The starting design was a nanobody modelled against a bacterial cupin type-2 domain-containing protein.

Target: MGSLLTDIPSTLPSEIFQDLVKTDNVRIERIISKGHSTSDSDWYDQTEHEWVLVVKGQAKILFEDGMKELHLKEGDYVNISARQRHKVSWTHPTEETIWLAVFYS

Starting nanobody: QVQLVESGGGLVQAGGSLRLSCAASGSISDFNYMGWYRQAPGKQRELVAVIFNNGQTSYADSVEGRSTISSDNAKNTVYLQLSSLKPEDTAVYYCNANKFIGRHRYDRENYWGQGTQVTVSS

Here is the predicted structure of the unmutated complex.
């Protein structure tokens, strides 16, 4: 048994990525952010599908297609198809954002 | 492929101390961060402490004040000093390293050691 809400680091100069499940077809991670964002010139172009939930905190994901920005709050999720170019444009600067990310093929 | 080898675990009385070591096969200055996780029987692996490549450290609430993480870049080794040990600290302790393999947030790899057992008797 585990919890996504416990053992949160006291300082976060960068994001922390913790493998929870890793199999050939599915990878599940806890990601912890606090004010981190993707640089202006970088776009993610990943080969896996990603379903991601904000368990706590707040974040924004910017999609290159149409420059569509989603604001995700606690309980919100989105599925990002493989090769759908996106970035994390903002995470809350003064509270931790806890993500549950599911990468699948 | 990065290899991580833990050492320093063992049996210790409650209130005691141990120093865990993690030797890496490559330069630890190349990692985003290194850290320690632990796994007690029937539980998920949980974060204990992290040292980032800028030298900053961070600790999980359960061990704050009772642990110190440090590195020796010349020896490619990260240490976890555990003090004031309690029976609930009994677990296998795993060394972890995170390395960016590209410029993007998700272009990264996590490496794990085989673990070292820490047993705290009451």
């Amino acid at each position: 048994m585990g919890s996504l809400l416990t053992d949160i680091p006291s300082t976060l100069p960068s994001e922390i990525f913790q493998d929870l499940v890793k199999t050939d077809n599915v990878r599940i991670e806890r990601i912890i952010s606090k004010g981190h964002s993707t640089s202006d010139s970088d776009w993610y172009d990943q080969t896996e599908h990603e379903w991601v939930l904000v368990v706590k905190g707040q974040a924004k994901i910017l999609f290159e297609d149409g420059m569509k920005e989603l604001h995700l709050k606690e309980g919100d999720y989105v599925n990002i198809s493989a090769r759908q170019r996106h970035k994390v444009s903002w995470t809350h600067p003064t509270e931790e954002t806890i993500w549950l990310a599911v990468f699948y093929s | 492929q990065v290899q991580l080898v833990e050492s320093g675990g063992g049996l210790v009385q409650a209130g005691g101390s141990l120093r865990l070591s993690c030797a890496a096969s490559g330069s630890i200055s190349d990692f985003n961060y290194m850290g320690w996780y632990r796994q007690a029987p029937g539980k998920q692996r949980e974060l204990v402490a992290v040292i980032f490549n800028n030298g900053q450290t961070s600790y999980a609430d359960s061990v704050e004040g009772r642990s110190t993480i440090s590195s020796d870049n010349a020896k490619n080794t990260v240490y976890l000093q555990l003090s004031s040990l309690k029976p609930e600290d009994t677990a296998v302790y795993y060394c972890n390293a995170n390395k960016f393999i590209g410029r993007h947030r998700y272009d990264r790899e996590n490496y794990w050691g085989q673990g070292t057992q820490v047993t705290v008797s009451s």

Residues are numbered sequentially along each chain, not by an antibody scheme. The nanobody's framework and CDR2 lay along the target's N-terminal stretch, with Tyr33, Val50 and Phe52 gathered around target Ile16. CDR3 reached toward target Phe17, Ile31 and Tyr44. Every structure and binding outcome here is a computational prediction, not a measurement.

## Variant 1: positions 33, 50 and 98

Mutating tyrosine 33 to glycine, valine 50 to glycine and asparagine 98 to leucine was predicted to be strongly deleterious. No reliable pose emerged. The glycines removed side chains that had rested on target Ile16, probably stripping away its hydrophobic cover.

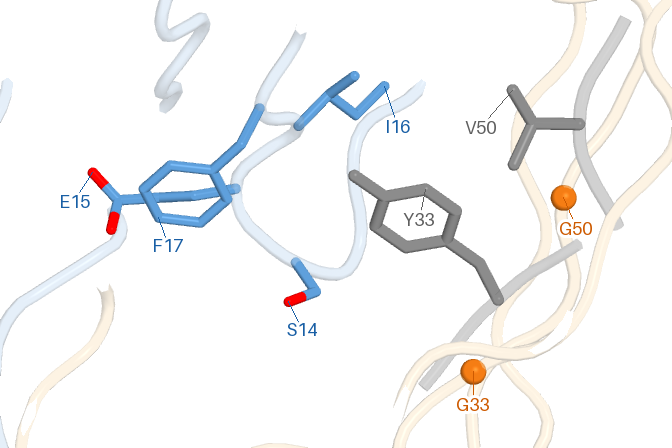
Tyrosine 33 and valine 50 to glycine near target Ile16 and Phe17, with old side chains gray, new ones orange and target residues blue. Here and below, any dashes link polar atoms that lie close in one sampled model; the text counts only contacts that most of the models share.

## Variant 2: four CDR3 positions

Lysine 99 to leucine, arginine 103 to lysine, histidine 104 to asparagine and tyrosine 106 to glycine were together expected to enhance affinity. His104 had touched target Asp42 through Tyr44; Asn104 lay against Tyr44 through Gln46, hydrogen-bonding to Asp45's backbone. Gly106 gave up the tyrosine's packing and its bond to target Glu50, but its backbone bonded to target Arg27. Smaller residues may have let the loop settle better. This became the parent.

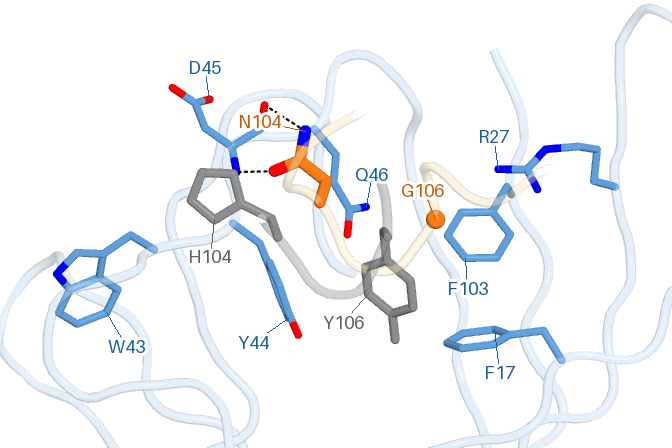
Tyrosine 106 to glycine and histidine 104 to asparagine, with target Arg27, Tyr44 and Asp45.

## Variant 3: CDR2

With asparagine 53 to lysine, asparagine 54 to aspartate and glutamine 56 to alanine, the modelled interaction got stronger. Ala56 sat against target Pro13 as glutamine had, and the other two made no lasting contact, leaving the gain unexplained. All three were carried forward.

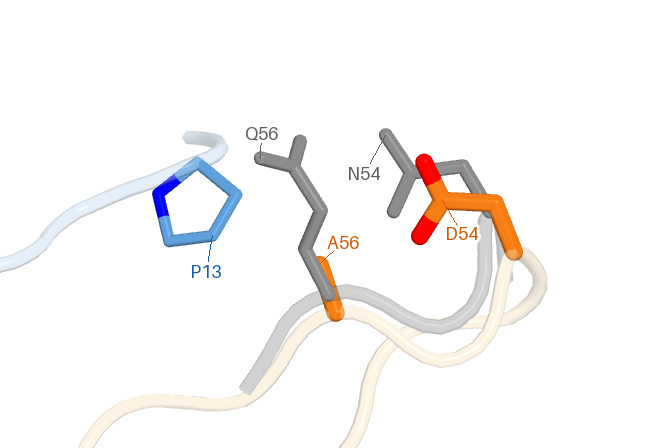
Glutamine 56 to alanine and asparagine 54 to aspartate beside target Pro13.

## Variant 4: positions 32 and 104

Asparagine 32 to arginine plus asparagine 104 to glutamine came out far behind in the prediction. Arg32 gained a hydrogen bond to target Ser14, but Gln104 only grazed target Asp45, and neighboring Arg105 lost target Phe17, Ile31 and Ser33. Glutamine's extra length may have unseated the loop.

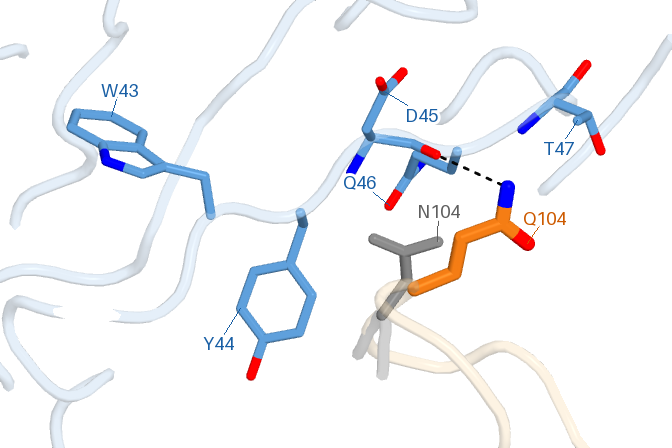
Asparagine 104 to glutamine beside target Tyr44, Asp45 and Gln46.

## Variant 5: CDR1 and CDR3

Tyrosine 33 to methionine, lysine 103 to tryptophan, arginine 105 to methionine and asparagine 110 to isoleucine were predicted to be roughly neutral. Arg105 had formed a salt bridge with target Glu15 and nestled among Phe17, Ile31, Tyr44, Val88 and Trp99; methionine kept only Tyr44. Met33 covered target Ile16 and Phe17, while Ile110 traded hydrogen bonds for packing on target Asp19 and Lys22, perhaps compensating. The parent stayed.

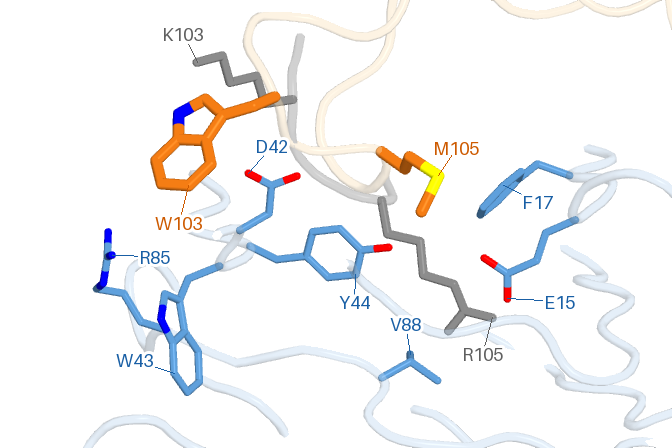
Arginine 105 to methionine and lysine 103 to tryptophan, with target Glu15, Trp43 and Tyr44.

## Variant 6: CDR1

Aspartate 30 to serine with phenylalanine 31 to leucine was predicted to bind better. Neither position held the target before or after, so any effect was presumably indirect. This became the new parent.

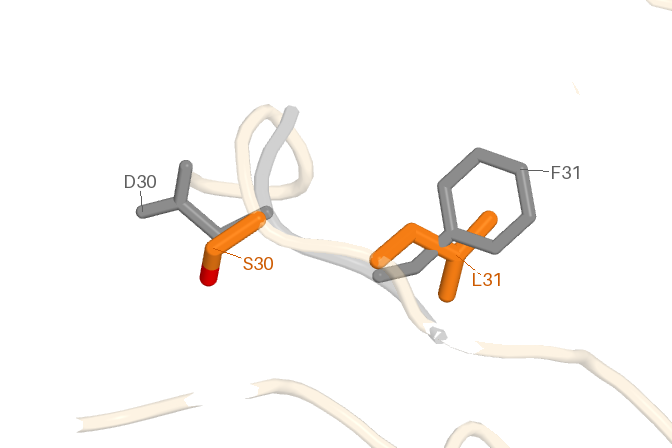
Aspartate 30 to serine and phenylalanine 31 to leucine, with no target residue close enough to draw.

## Variant 7: positions 32 and 105

Asparagine 32 to phenylalanine and arginine 105 to serine were expected to reduce affinity sharply. Phe32 packed against target Phe17, but Ser105 merely skimmed the target's Trp43–Gln46 loop. Serine has neither arginine's reach nor its charge, a likely reason.

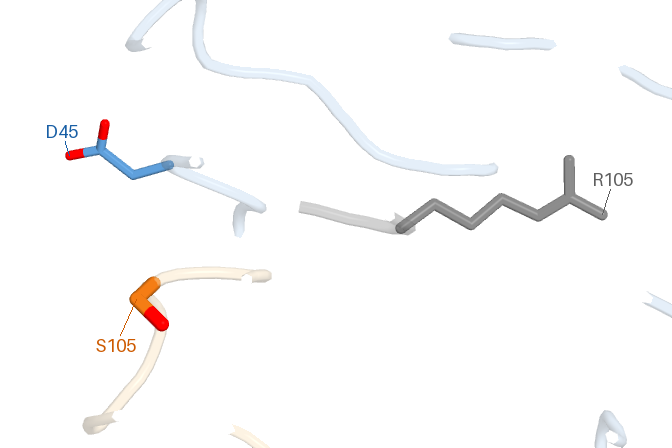
Arginine 105 to serine near target Asp45, with the old binder overlaid on the new pose.

## Variant 8: CDR2 and CDR3

After valine 50 to proline, threonine 57 to glycine, arginine 105 to lysine and arginine 108 to glycine, the modelled interaction got much weaker. Pro50 still met target Ile16, but Gly108 lost target Phe17. Lys105 kept only target Tyr44, so a positive charge did not by itself reproduce arginine's contacts.

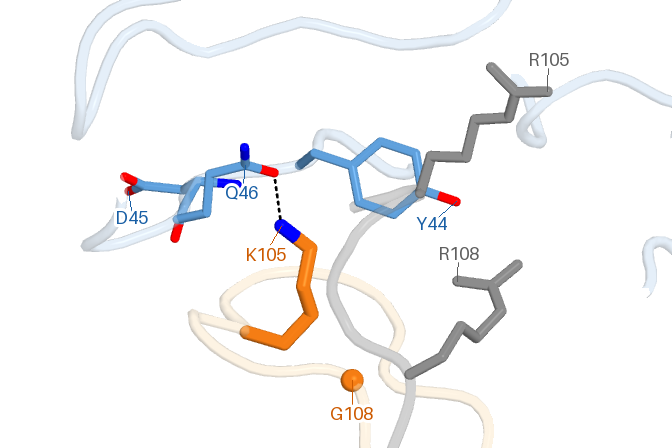
Arginine 105 to lysine and arginine 108 to glycine near target Tyr44 to Gln46, with the old binder overlaid on the new pose.

## Variant 9: positions 56, 103 and 106

Alanine 56 to valine, lysine 103 to aspartate and glycine 106 to leucine came out behind in the prediction. Val56 stayed on target Pro13. Leu106 exchanged the bond to target Arg27 for packing around Trp43 and Tyr44, while Asn104 lost target Tyr44 and its bond to Asp45. The leucine may have displaced its neighbor.

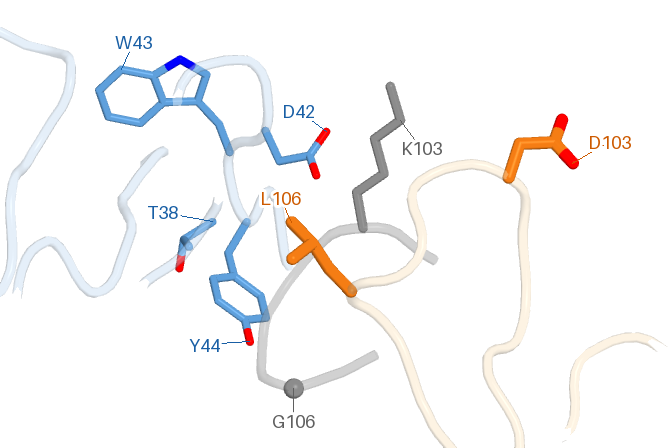
Glycine 106 to leucine and lysine 103 to aspartate near target Trp43 and Tyr44, with the old binder overlaid on the new pose.

## Variant 10: positions 33 and 57

Tyrosine 33 to asparagine with threonine 57 to asparagine was predicted to bind worse. Position 57 remained peripheral, but Asn33 lost both the packing on target Ile16 and the bond to Phe17's backbone. It was probably too short and polar for this spot.

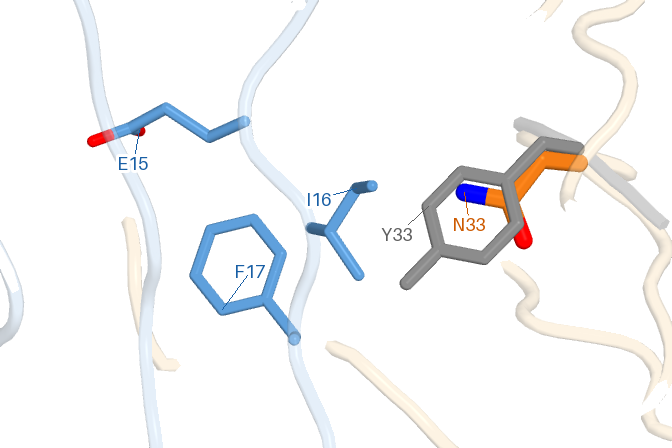
Tyrosine 33 to asparagine near target Ile16 and Phe17.

## Variant 11: positions 59 and 108

Tyrosine 59 to threonine and arginine 108 to tyrosine were predicted to be deleterious. Position 59 still only brushed the target, while Tyr108 kept target Phe17 and added hydrogen bonds to Asp19 and Glu29. These contacts do not explain the decline.

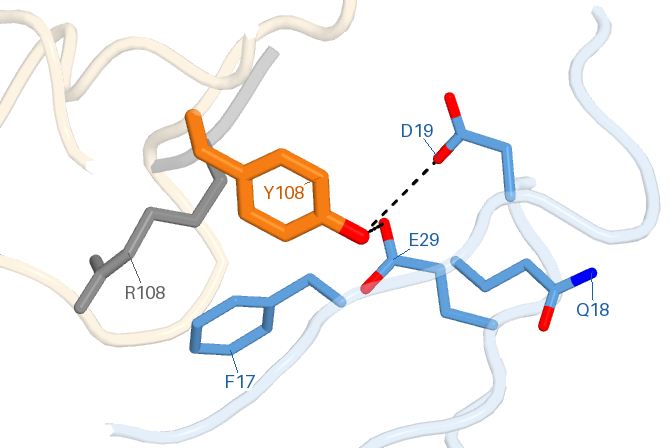
Arginine 108 to tyrosine with target Phe17, Asp19 and Glu29.

## Variant 12: positions 58 and 108

Pairing serine 58 to valine with arginine 108 to tyrosine was expected to reduce affinity greatly. Tyr108 stayed on target Phe17. Val58 touched target Pro9 and Pro13 but, lacking a hydroxyl, lost the bond to Thr11's backbone, which may have mattered more than the added packing.

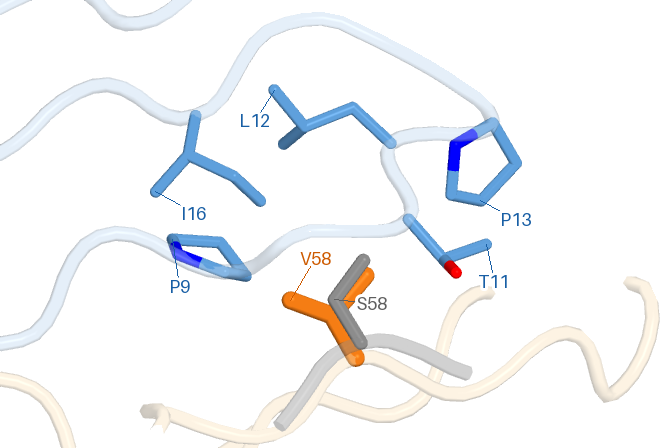
Serine 58 to valine near target Pro9, Thr11 and Pro13.

## Variant 13: positions 52, 98 and 109

The modelled interaction weakened with phenylalanine 52 to tyrosine, asparagine 98 to leucine and glutamate 109 to tryptophan. Tyr52 bonded to target Ser14's backbone but left Ile16, and Trp109 replaced a salt bridge to target Lys22 with packing. Leu98's new contact with target Phe17 apparently could not offset these losses.

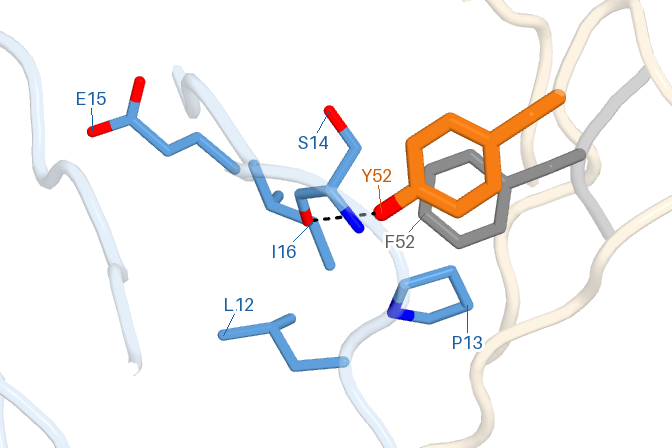
Phenylalanine 52 to tyrosine near target Pro13, Ser14 and Ile16.

## Variant 14: four CDR3 positions

Asparagine 98 to glutamine, leucine 99 to arginine, glycine 106 to arginine and asparagine 110 to threonine fell far behind in the prediction. Arg106 formed a salt bridge with target Glu50, and Gln98 bonded to target Phe17's backbone. However, Thr110 lost its bonds to target Phe17 and Asp19, and Asn104 let go of target Asp45, plausibly costing more.

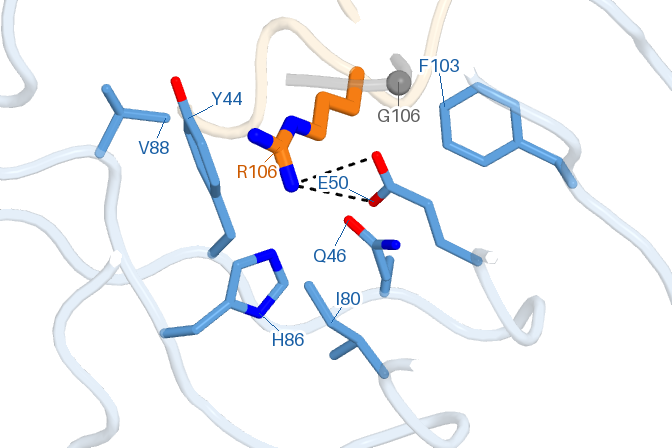
Glycine 106 to arginine with target Tyr44 and Glu50.

## Variant 15: positions 98, 104 and 106

Asparagine 98 to glutamine, asparagine 104 to histidine and glycine 106 to arginine were predicted to bind worse. Arg106 again reached target Glu50, but His104 retained only packing on target Asp45, and Arg105 lost target Phe17 and Ile31. Bulk at 106 again seemed to disturb nearby contacts.

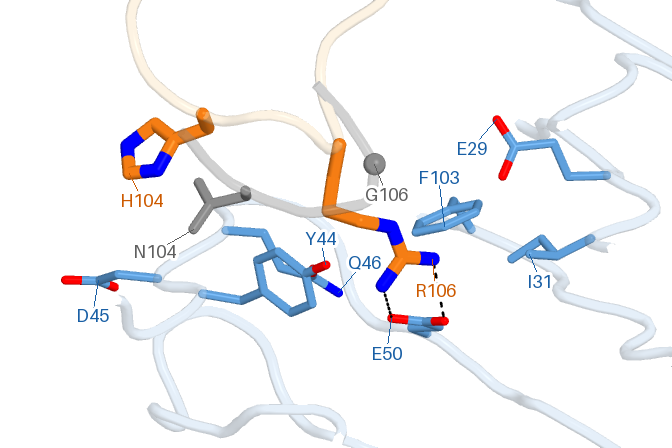
Glycine 106 to arginine and asparagine 104 to histidine near target Tyr44, Asp45 and Glu50.

## Variant 16: CDR2 and position 98

Phenylalanine 52 to serine, serine 58 to glutamate, tyrosine 59 to isoleucine and asparagine 98 to isoleucine were predicted to be highly deleterious. The binding arrangement was too uncertain to read. Losing the ring over target Pro13 and Ile16 and the hydroxyl beside Thr11 could both have contributed.

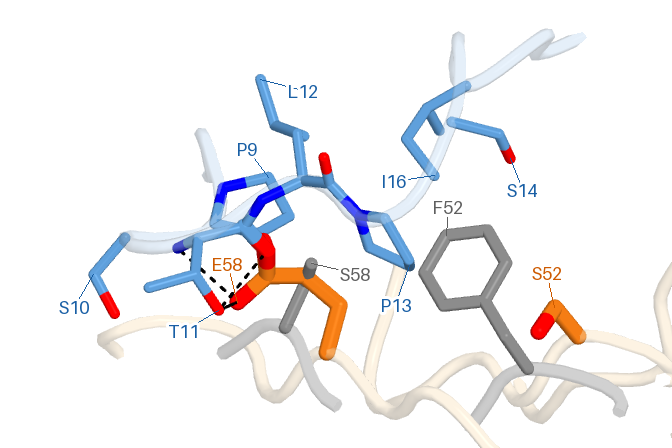
Serine 58 to glutamate and phenylalanine 52 to serine along target Pro9 to Ser14 and Ile16.

## Variant 17: CDR2 and CDR3

Phenylalanine 52 to arginine, tyrosine 59 to phenylalanine, lysine 103 to threonine and glycine 106 to leucine were expected to reduce affinity. Arg52 kept target Pro13 and Ser14 but missed Ile16. Leu106 again lay on target Tyr44 while Asn104 lost it, suggesting they competed for room.

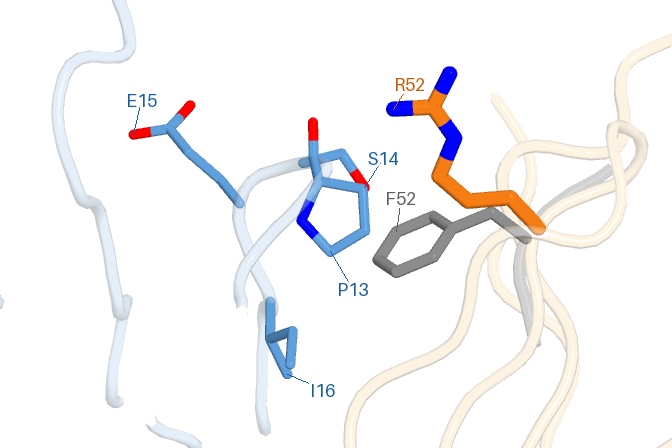
Phenylalanine 52 to arginine near target Pro13, Ser14 and Ile16.

## Variant 18: positions 58, 105 and 109

With serine 58 to tyrosine, arginine 105 to threonine and glutamate 109 to aspartate, the modelled interaction became far weaker. The pose shifted, and Tyr58 bonded to target Asp7 instead of Thr11. Thr105 and Asp109, probably too short, lost the salt bridges to target Glu15 and Lys22.

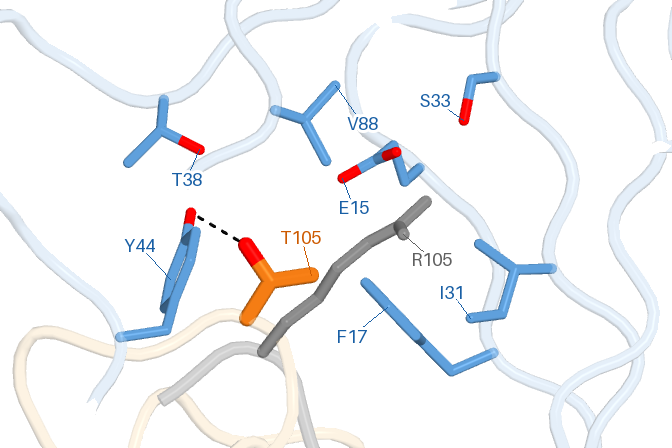
Arginine 105 to threonine with target Glu15, Phe17, Ile31 and Tyr44.

## Variant 19: positions 33, 57, 104 and 108

Tyrosine 33 to phenylalanine, threonine 57 to methionine, asparagine 104 to isoleucine and arginine 108 to serine were predicted to bind much worse. No dependable pose was found. Side chains that had engaged target Phe17 and Asp45 changed together, so the cause could not be isolated.

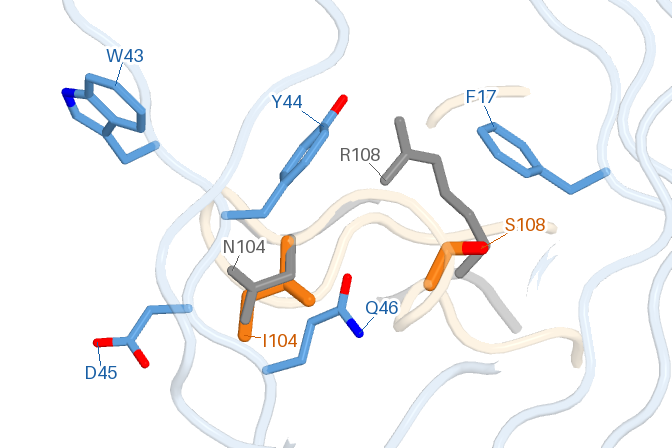
Asparagine 104 to isoleucine and arginine 108 to serine near target Phe17 and Tyr44 to Gln46.

## What this target wants

Variant 6, which also carried the mutations of variants 2 and 3, was the best design. It was predicted to bind far better than the start, with a confidently modelled interface.

Final nanobody: QVQLVESGGGLVQAGGSLRLSCAASGSISSLNYMGWYRQAPGKQRELVAVIFKDGATSYADSVEGRSTISSDNAKNTVYLQLSSLKPEDTAVYYCNANLFIGKNRGDRENYWGQGTQVTVSS

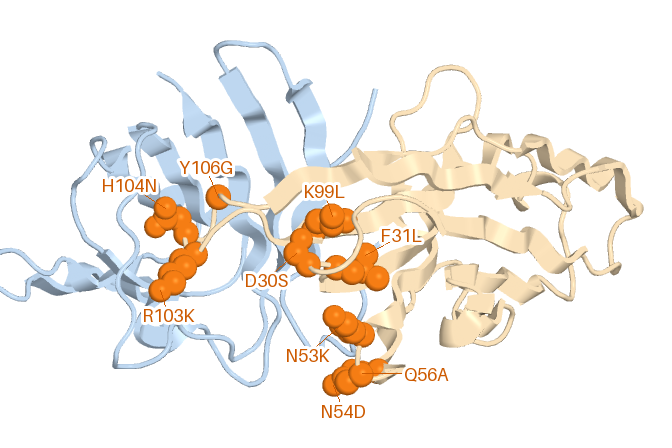
The final complex, with the target pale blue, the binder pale orange and side chains that differ from the start as orange spheres.

Mutations always came in groups, so single-position preferences are inferences. The predictions favor hydrophobic cover for target Ile16: Val50, Phe52 and a large residue at 33, either tyrosine or perhaps methionine. They also favor the small hydroxyl of Ser58 beside target Thr11. The framework contacts near the target's N-terminus were never mutated.

In CDR3, they favor Asn104 against the target's Tyr44–Gln46 loop, Arg105 reaching target Glu15 and the nearby hydrophobic residues, and glycine at 106. Arg108 on target Phe17, Glu109 opposite Lys22 and Asn110 bonding to Phe17 and Asp19 complete the interface.

The predictions disfavor small residues around target Ile16, short ones at binder position 105, and bulk at 58 or 106. New contacts often failed to help when existing ones were lost alongside them.